# Side-chain choices in an antibody against acyl carrier protein

The target was an acyl carrier protein from Lysinibacillus, a member of a family that carries growing acyl chains between enzymes.

Target sequence: MDIREYVLTSLQEKHEIEKLENLDELNYVEEGYVDSFGLVQFVFDLEEQFNITFSDEEMMSKDFQIVGKLIQLIEDKLSNL

The binder was an antibody Fv, numbered here sequentially along each chain.

Starting sequences: VH: QVQLVQSGAEVKKPGSSVKVSCKASGGSLVIVFTSWVRQAPGQGLEWMGWILRLMGSPNYAQKFQGRVIITADESSNTAYMELNSLKSEDTAVYYCAKIEVLRLNDGESSLILALGIWGQGTMVTVSS VL: DIVLTQTPLSLPVSLGDQASISCRSSQSLLHSDGNNYVHWYLQKPGQSPKLLIYKNSNRDSGVPDRFSGSGSGTDFTLKISRVEAEDLGVYFCSQLGEEYEATFGAGTKLELK

In silico complex, binder last:
Amino acid sequence: MDIREYVLTSLQEKHEIEKLENLDELNYVEEGYVDSFGLVQFVFDLEEQFNITFSDEEMMSKDFQIVGKLIQLIEDKLSNL
Amino acid sequence: QVQLVQSGAEVKKPGSSVKVSCKASGGSLVIVFTSWVRQAPGQGLEWMGWILRLMGSPNYAQKFQGRVIITADESSNTAYMELNSLKSEDTAVYYCAKIEVLRLNDGESSLILALGIWGQGTMVTVSS
Amino acid sequence: DIVLTQTPLSLPVSLGDQASISCRSSQSLLHSDGNNYVHWYLQKPGQSPKLLIYKNSNRDSGVPDRFSGSGSGTDFTLKISRVEAEDLGVYFCSQLGEEYEATFGAGTKLELK
């Protein structure tokens, strides 16, 4: 499954993402697409789906909560396998 | 395996505050919920709140809103619970515990949401 | 808030007896994922609580198979098929789910007759 498609589909489980011009700049935590338990589950889902591991440093980065930056991070990890 | 070690027993006067620490060792705690539960002598367990370090924002039981402050230190794998305006009714053993947040088998994601690892407890005595 | 009512509050037994502890919830604990988010703990004298059963029927690591949990929705039961001395103490049921504050039952003291 496409990385972008999986990320966006997972974030839309509670409500639709409206058409946004800057979707890649969306902070999915601040905009309420996940709460605390949802965020942990989302991280686990990404690691399992793509067979990757996020470091503590990566998860604590503010870029981790930005859709486009998260997608890029996943792409980078898959390129280094 | 993760172990939780709490700060030592405290004796406090009414109207003062107490701050209990909970240090985790043996693993990463970025995606770990630290929960606080108390037990008055001879009584049951009472949940106070939790914090997820990844989010930084605590969640409090309604009973303790305005009196409890739960924090996590970025550099030391330590969580704190501060209880203000102490009364004799706050005399209790205070526990920290890790909420179990584990994946299930077969690629399905599910949270256990149980208190799987507990600290040793911190006795706080509030007396005049 | 969810209220958990445990019965009995005290359960005297002889070693080797079967024991059964009930936990009733004021609201359904069945989540949309098909799991019941009820957990069971044992607290021995002078010790921290320890997790026995999570999500109704799953034993935590190292918990003997004489412990079993069952039920659905609002009515849950912990059974001990043959009580041993190390099983004595206070048992708590608990709910901890995404939508509610964590709550505990008042406890059931399993003690020798």

The site was mostly helical, with hydrophobic target residues F37, L39, V40, F44, M59 and M60 alongside polar S36 and Q41 and acidic D35, D45, E48 and D56. The starting antibody met it with all three heavy-chain binding loops, CDR-H1, CDR-H2 and CDR-H3.

Every structure and outcome here came from prediction rather than measurement. Each mutant was made from, and compared with, the best design so far, called the reference.

## Heavy L52W and L113M

Relative to the reference, heavy L52W with L113M made the antibody a poorer predicted binder. Heavy L52 in CDR-H2 had rested against target S36 and V40, and heavy L113 in CDR-H3 against target F37. Tryptophan may have been too bulky, but the mutant could not be placed reliably, so its contacts were unknown.

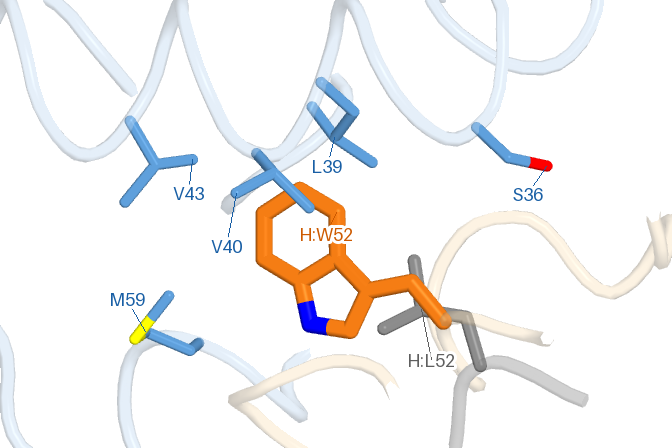
Heavy L52W is shown near target S36 and V40, with the old side chain gray, the new one orange and target residues blue. Throughout, dashed lines are the polar contacts of just the one model drawn; the text follows the consensus of the predictions, so the two can differ.

## Heavy W50T and V101I

Once heavy W50T and V101I were introduced, the antibody was predicted to bind far more loosely. Heavy W50 had covered target S36 and F37, while heavy V101 had met target V40 and F44. No dependable binding arrangement emerged. Threonine lacks a broad ring to lay against a phenylalanine, which could have contributed.

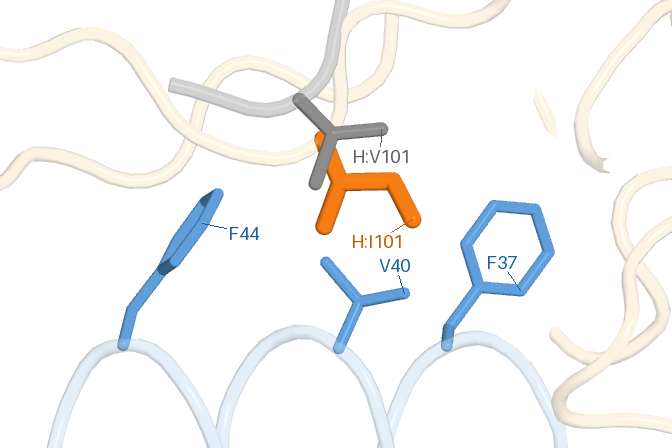
Heavy V101I is overlaid on the reference pose beside target F37, V40 and F44.

## Heavy F33I and W50S

Compared with the reference, heavy F33I with W50S made the modelled interaction weaker. Both original rings had touched target S36 and F37, and heavy F33 in CDR-H1 also reached target V40. The mutant's placement was uncertain, although a second setback with a small polar residue at heavy 50 suggested that a ring was useful there.

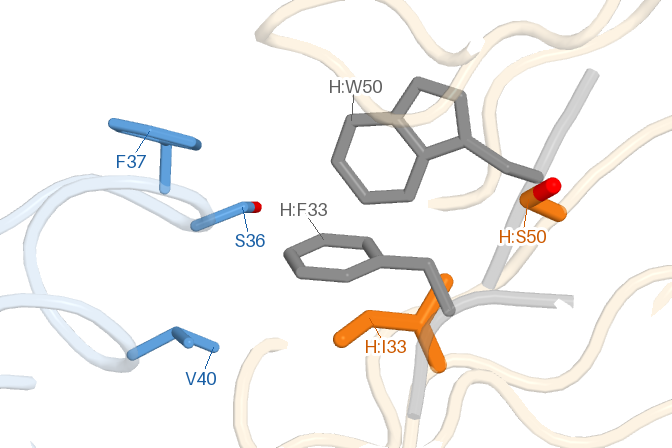
Heavy F33I and W50S are shown with target S36, F37 and V40.

## Heavy V30H and L54D

The antibody was modified through heavy V30H and L54D, and its predicted affinity fell sharply. Heavy V30 had lain against target D56, M59 and M60, and heavy L54 against target L39 and M59. The new contacts could not be assigned with confidence. Burying polar groups, especially charged aspartate, on this largely hydrophobic patch would probably be costly.

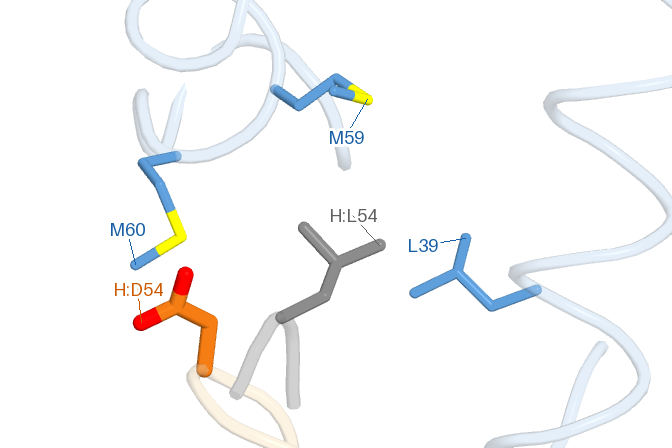
Heavy L54D is superimposed on the reference pose near target L39, M59 and M60.

## Heavy L52N and L102Y

Heavy L52N with L102Y appeared to impair predicted binding severely. Heavy L52 had contacted target S36 and V40, whereas heavy L102 in CDR-H3 had only grazed target F44. Polar asparagine may have been a poor partner for the valine, but without a trustworthy model neither substitution could be singled out.

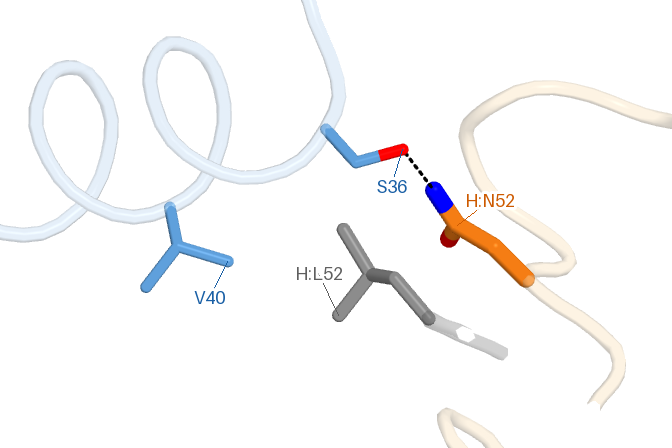
Heavy L52N is shown beside target S36 and V40.

## Heavy M55L and S57D

Heavy M55L with S57D amounted to an upgrade in predicted binding. In CDR-H2, leucine at heavy 55 kept methionine's contacts with target S36 and L39 but no longer reached target V29. Heavy 57 had no consistent target partner before or after. The contacts did not explain the gain. Both substitutions were carried forward in the new reference.

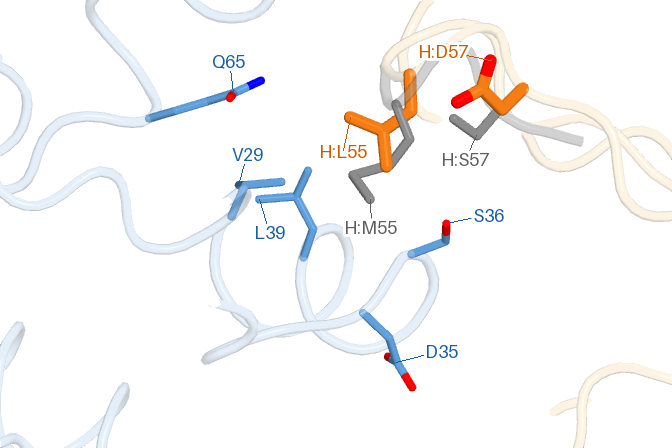
Heavy M55L and S57D are shown with target V29, D35, S36, L39 and Q65.

## Heavy S28L and L54I

Against this reference, heavy S28L with L54I gave a poorer predicted binder. Heavy S28 had hydrogen-bonded to target D56; leucine, lacking a hydroxyl, merely brushed it. Heavy I54 kept target L39 and M59 but exchanged M60 for F64. Elsewhere, heavy I99 left target F37 and heavy L111 gained target V40. The lost hydrogen bond was a plausible cause.

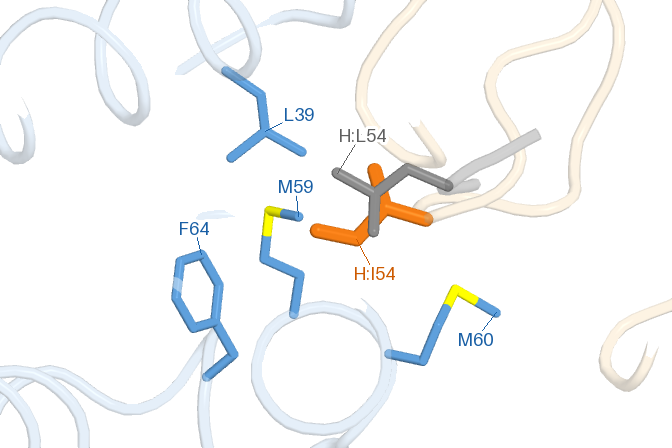
Heavy L54I is shown among target L39, M59, M60 and F64.

## Heavy F33P and I99D

With heavy F33P and I99D in place, the antibody was predicted to bind far more tightly. Proline at heavy 33 retained target F37 but gave up S36 and V40. Heavy I99 in CDR-H3 had also touched target F37, whereas aspartate found no lasting contact.

The antibody shifted on the target. Heavy S109 gained backbone and side-chain hydrogen bonds to target E48, and heavy L54 reached target V40. Heavy L52 lost that valine, and light Y100 lost its hydrogen bond to target D35. The benefit may have come from this reseating, though neither substitution was tested alone. Both were kept in the new reference.

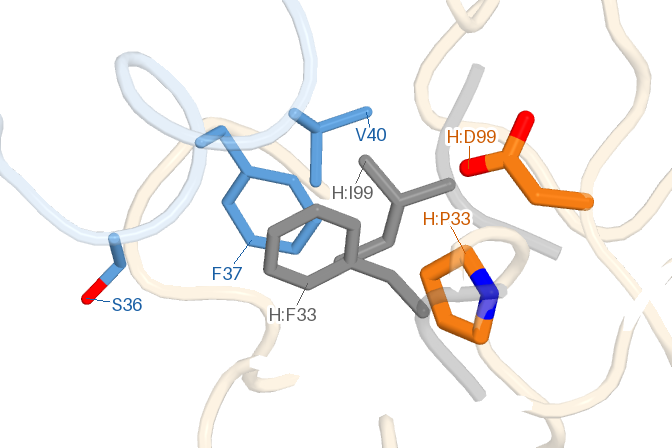
Heavy F33P and I99D are shown near target S36, F37 and V40.

## Heavy L54I and D106P

Relative to the updated reference, heavy L54I with D106P left the computed interaction about as strong. Isoleucine at heavy 54 held target L39 and M59 but lost V40, while heavy 106 in CDR-H3 made no regular contact in either form. The pair seemed tolerated but was not retained.

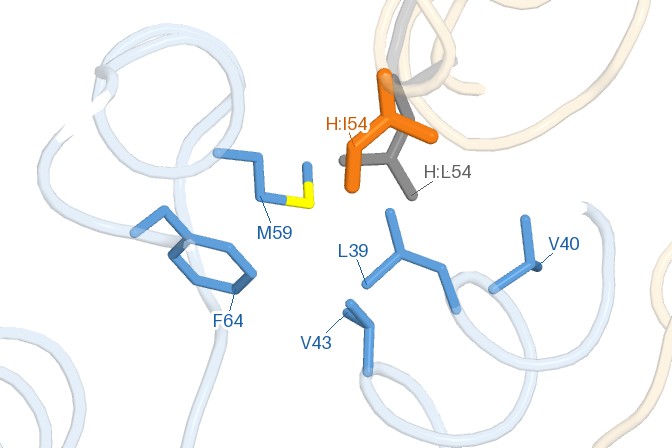
Heavy L54I is shown with target L39, V40, V43, M59 and F64.

## Heavy V30F and L54I

Heavy V30F and L54I were introduced, and predicted affinity fell. Phenylalanine at heavy 30 met target D56, M59 and M60, as valine had. Heavy I54, however, kept only target L39, losing V40 and M59. Since heavy L54I had just been tolerated, the larger ring was the likelier cause, perhaps through crowding around the methionines.

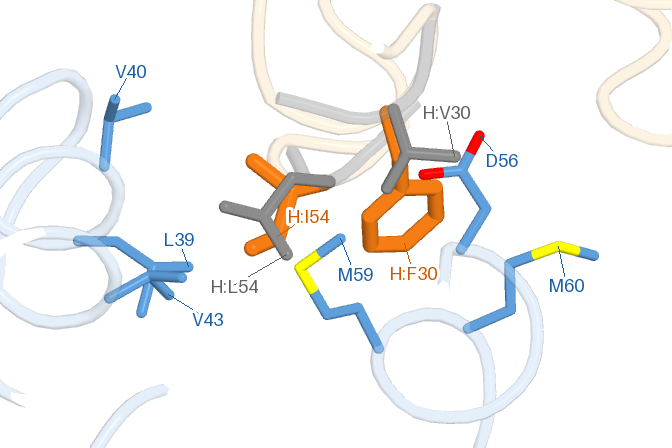
Heavy V30F and L54I are shown with target L39, V40, D56, M59 and M60.

## Heavy R53H and V101I

Heavy R53H with V101I appeared to impair modelled binding. Heavy 53 still lay against target M60, and heavy 101 against target F44, so the contacts offered no clear explanation. Histidine lacks arginine's flexible reach, and isoleucine adds bulk to valine; either might have worsened the fit.

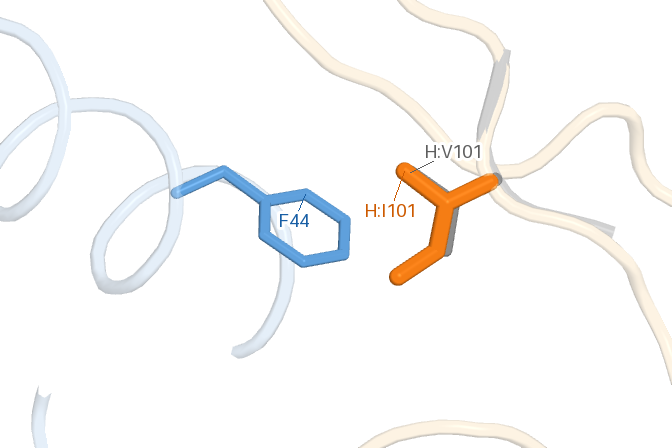
Heavy V101I is shown beside target F44.

## Heavy L52F and L54I

Heavy L52F with L54I was a large downgrade in predicted binding. Heavy 52 moved from target F37 to S36 and V40, and heavy P33 also lost target F37. Heavy I54 gave up target V40 but gained a backbone hydrogen bond to target Q65. The added ring may have disrupted the packing around target F37.

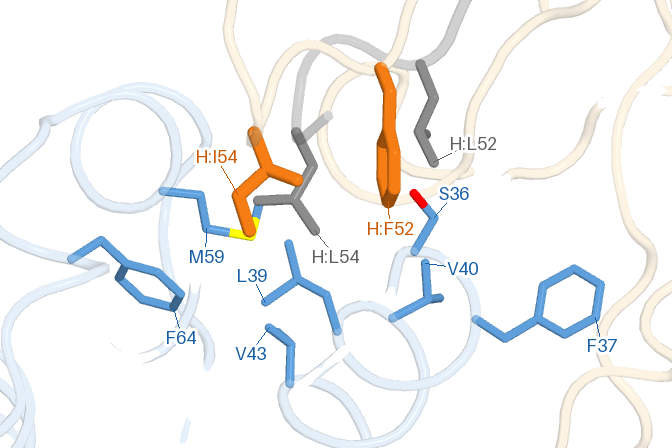
Heavy L52F and L54I are shown among target S36, F37, L39, V40 and M59.

## Heavy L54I and L55V

Relative to the reference, heavy L54I with L55V made a roughly equivalent predicted binder. Valine at heavy 55 preserved leucine's contact with target S36. Heavy 54 again lost target V40, but heavy L52 picked it up, possibly compensating. These conservative aliphatic exchanges were not carried forward.

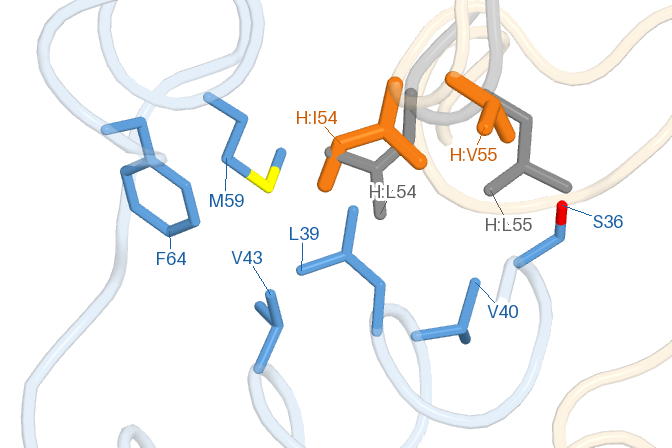
Heavy L54I and L55V are shown near target S36, L39, V40 and M59.

## Heavy V30I and light Y100T

Once it carried heavy V30I and light Y100T, the antibody was expected to bind much more loosely. Light Y100 in CDR-L3 had leaned on target F37, a contact that threonine did not sustain. Heavy I30 kept valine's partners, but nearby heavy S28 lost its hydrogen bond to target D56. Either loss could have mattered, and new contacts from heavy W50, L52 and L54 evidently did not compensate.

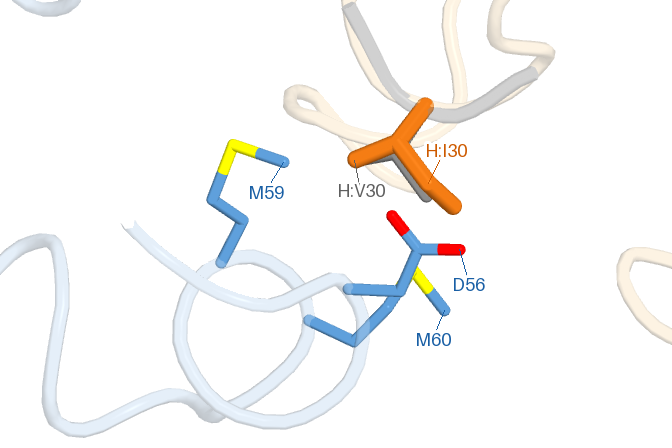
Heavy V30I is shown with target D56, M59 and M60.

## Heavy W50F and G107L

Heavy W50F with G107L made the predicted interaction neither clearly stronger nor weaker, and the reference stood. Phenylalanine at heavy 50 maintained the contact with target F37, while heavy 107 only skimmed target E48 before and after. Alongside the threonine and serine mutants, this suggested that heavy 50 suited an aromatic ring, even a smaller one.

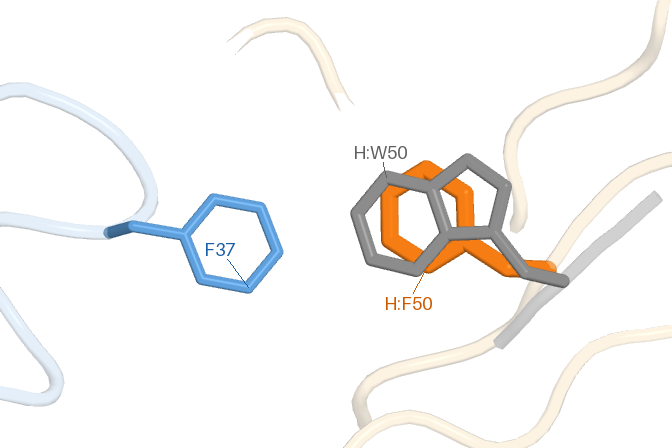
Heavy W50F is shown beside target F37.

## Heavy L54F and E108D

The antibody was altered through heavy L54F and E108D, and its computed affinity dropped. Heavy F54 kept target L39 and M59, lost V40 and added V43 and F64. The shorter acid at heavy 108 lost a marginal contact with target E48, and neighboring heavy S109 lost its hydrogen bonds to that residue. Those bonds may have been worth more than the extra hydrophobic reach.

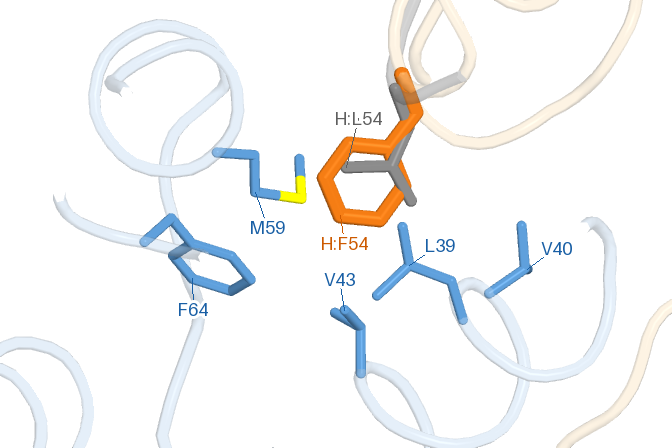
Heavy L54F is shown among target L39, V40, V43, M59 and F64.

## Heavy L52F and R53L

Heavy L52F with R53L appeared to impair predicted binding greatly. Heavy F52 again traded target F37 for S36 and V40, and heavy L53 scarcely reached target M60, where arginine had rested. Heavy P33 and W50 both lost target F37, and heavy L54 lost target V40. Gains, including light L96 against target F37 and a hydrogen bond from light E99 to target S36, seemed insufficient. Both heavy L52F mutants thus pointed to disturbed packing around target F37.

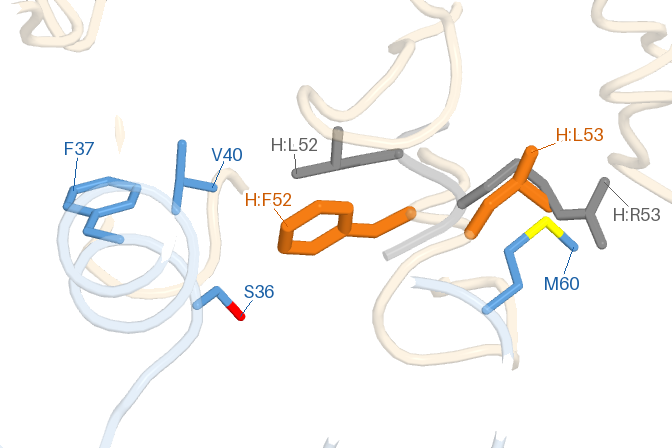
Heavy L52F and R53L are shown with target S36, F37, V40 and M60.

## The final design

The best design combined heavy F33P, M55L, S57D and I99D. Its predicted binding was far better than that of the starting antibody, with moderate confidence in the modelled interface.

Final sequences: VH: QVQLVQSGAEVKKPGSSVKVSCKASGGSLVIVPTSWVRQAPGQGLEWMGWILRLLGDPNYAQKFQGRVIITADESSNTAYMELNSLKSEDTAVYYCAKDEVLRLNDGESSLILALGIWGQGTMVTVSS VL: DIVLTQTPLSLPVSLGDQASISCRSSQSLLHSDGNNYVHWYLQKPGQSPKLLIYKNSNRDSGVPDRFSGSGSGTDFTLKISRVEAEDLGVYFCSQLGEEYEATFGAGTKLELK

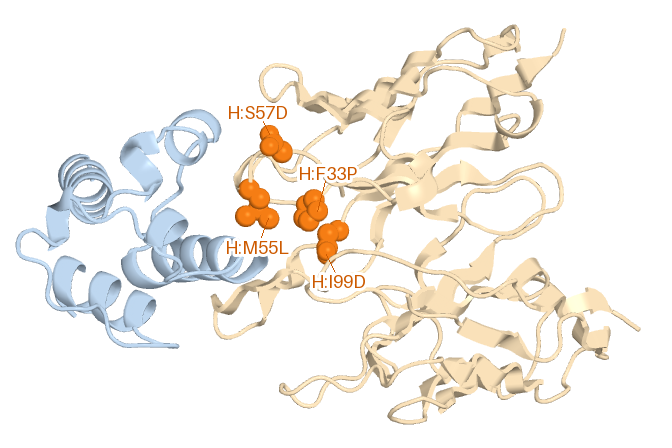
The final complex is shown with the target pale blue, the antibody pale orange and the side chains changed from the start as orange spheres.

## What this target wants from a binder

The predictions favored a hydrophobic enclosure for target F37, formed by heavy P33, W50, L52, L111 and L113 and light Y100. They preferred aromatic rings at heavy 50 and light 100, leucine at heavy 52, and proline at heavy 33 paired with aspartate at heavy 99.

Elsewhere they favored modest aliphatic side chains: valine at heavy 30 against target M59 and M60, leucine or isoleucine at heavy 54 against target L39 and M59, and leucine or valine at heavy 55 beside target S36. Heavy I31 and V101 covered target F44, and the long side chain of heavy R53 met target M60. Serines at heavy 28 and 109 supplied hydrogen bonds to target D56 and E48, respectively.

The predictions disfavored mutants that enlarged heavy 30, 52 or 101, shortened heavy 53, put small polar or charged residues at heavy 50, 52 or 54, or lost the serine hydrogen bonds. Because substitutions always came in pairs, these preferences for individual positions remained inferences.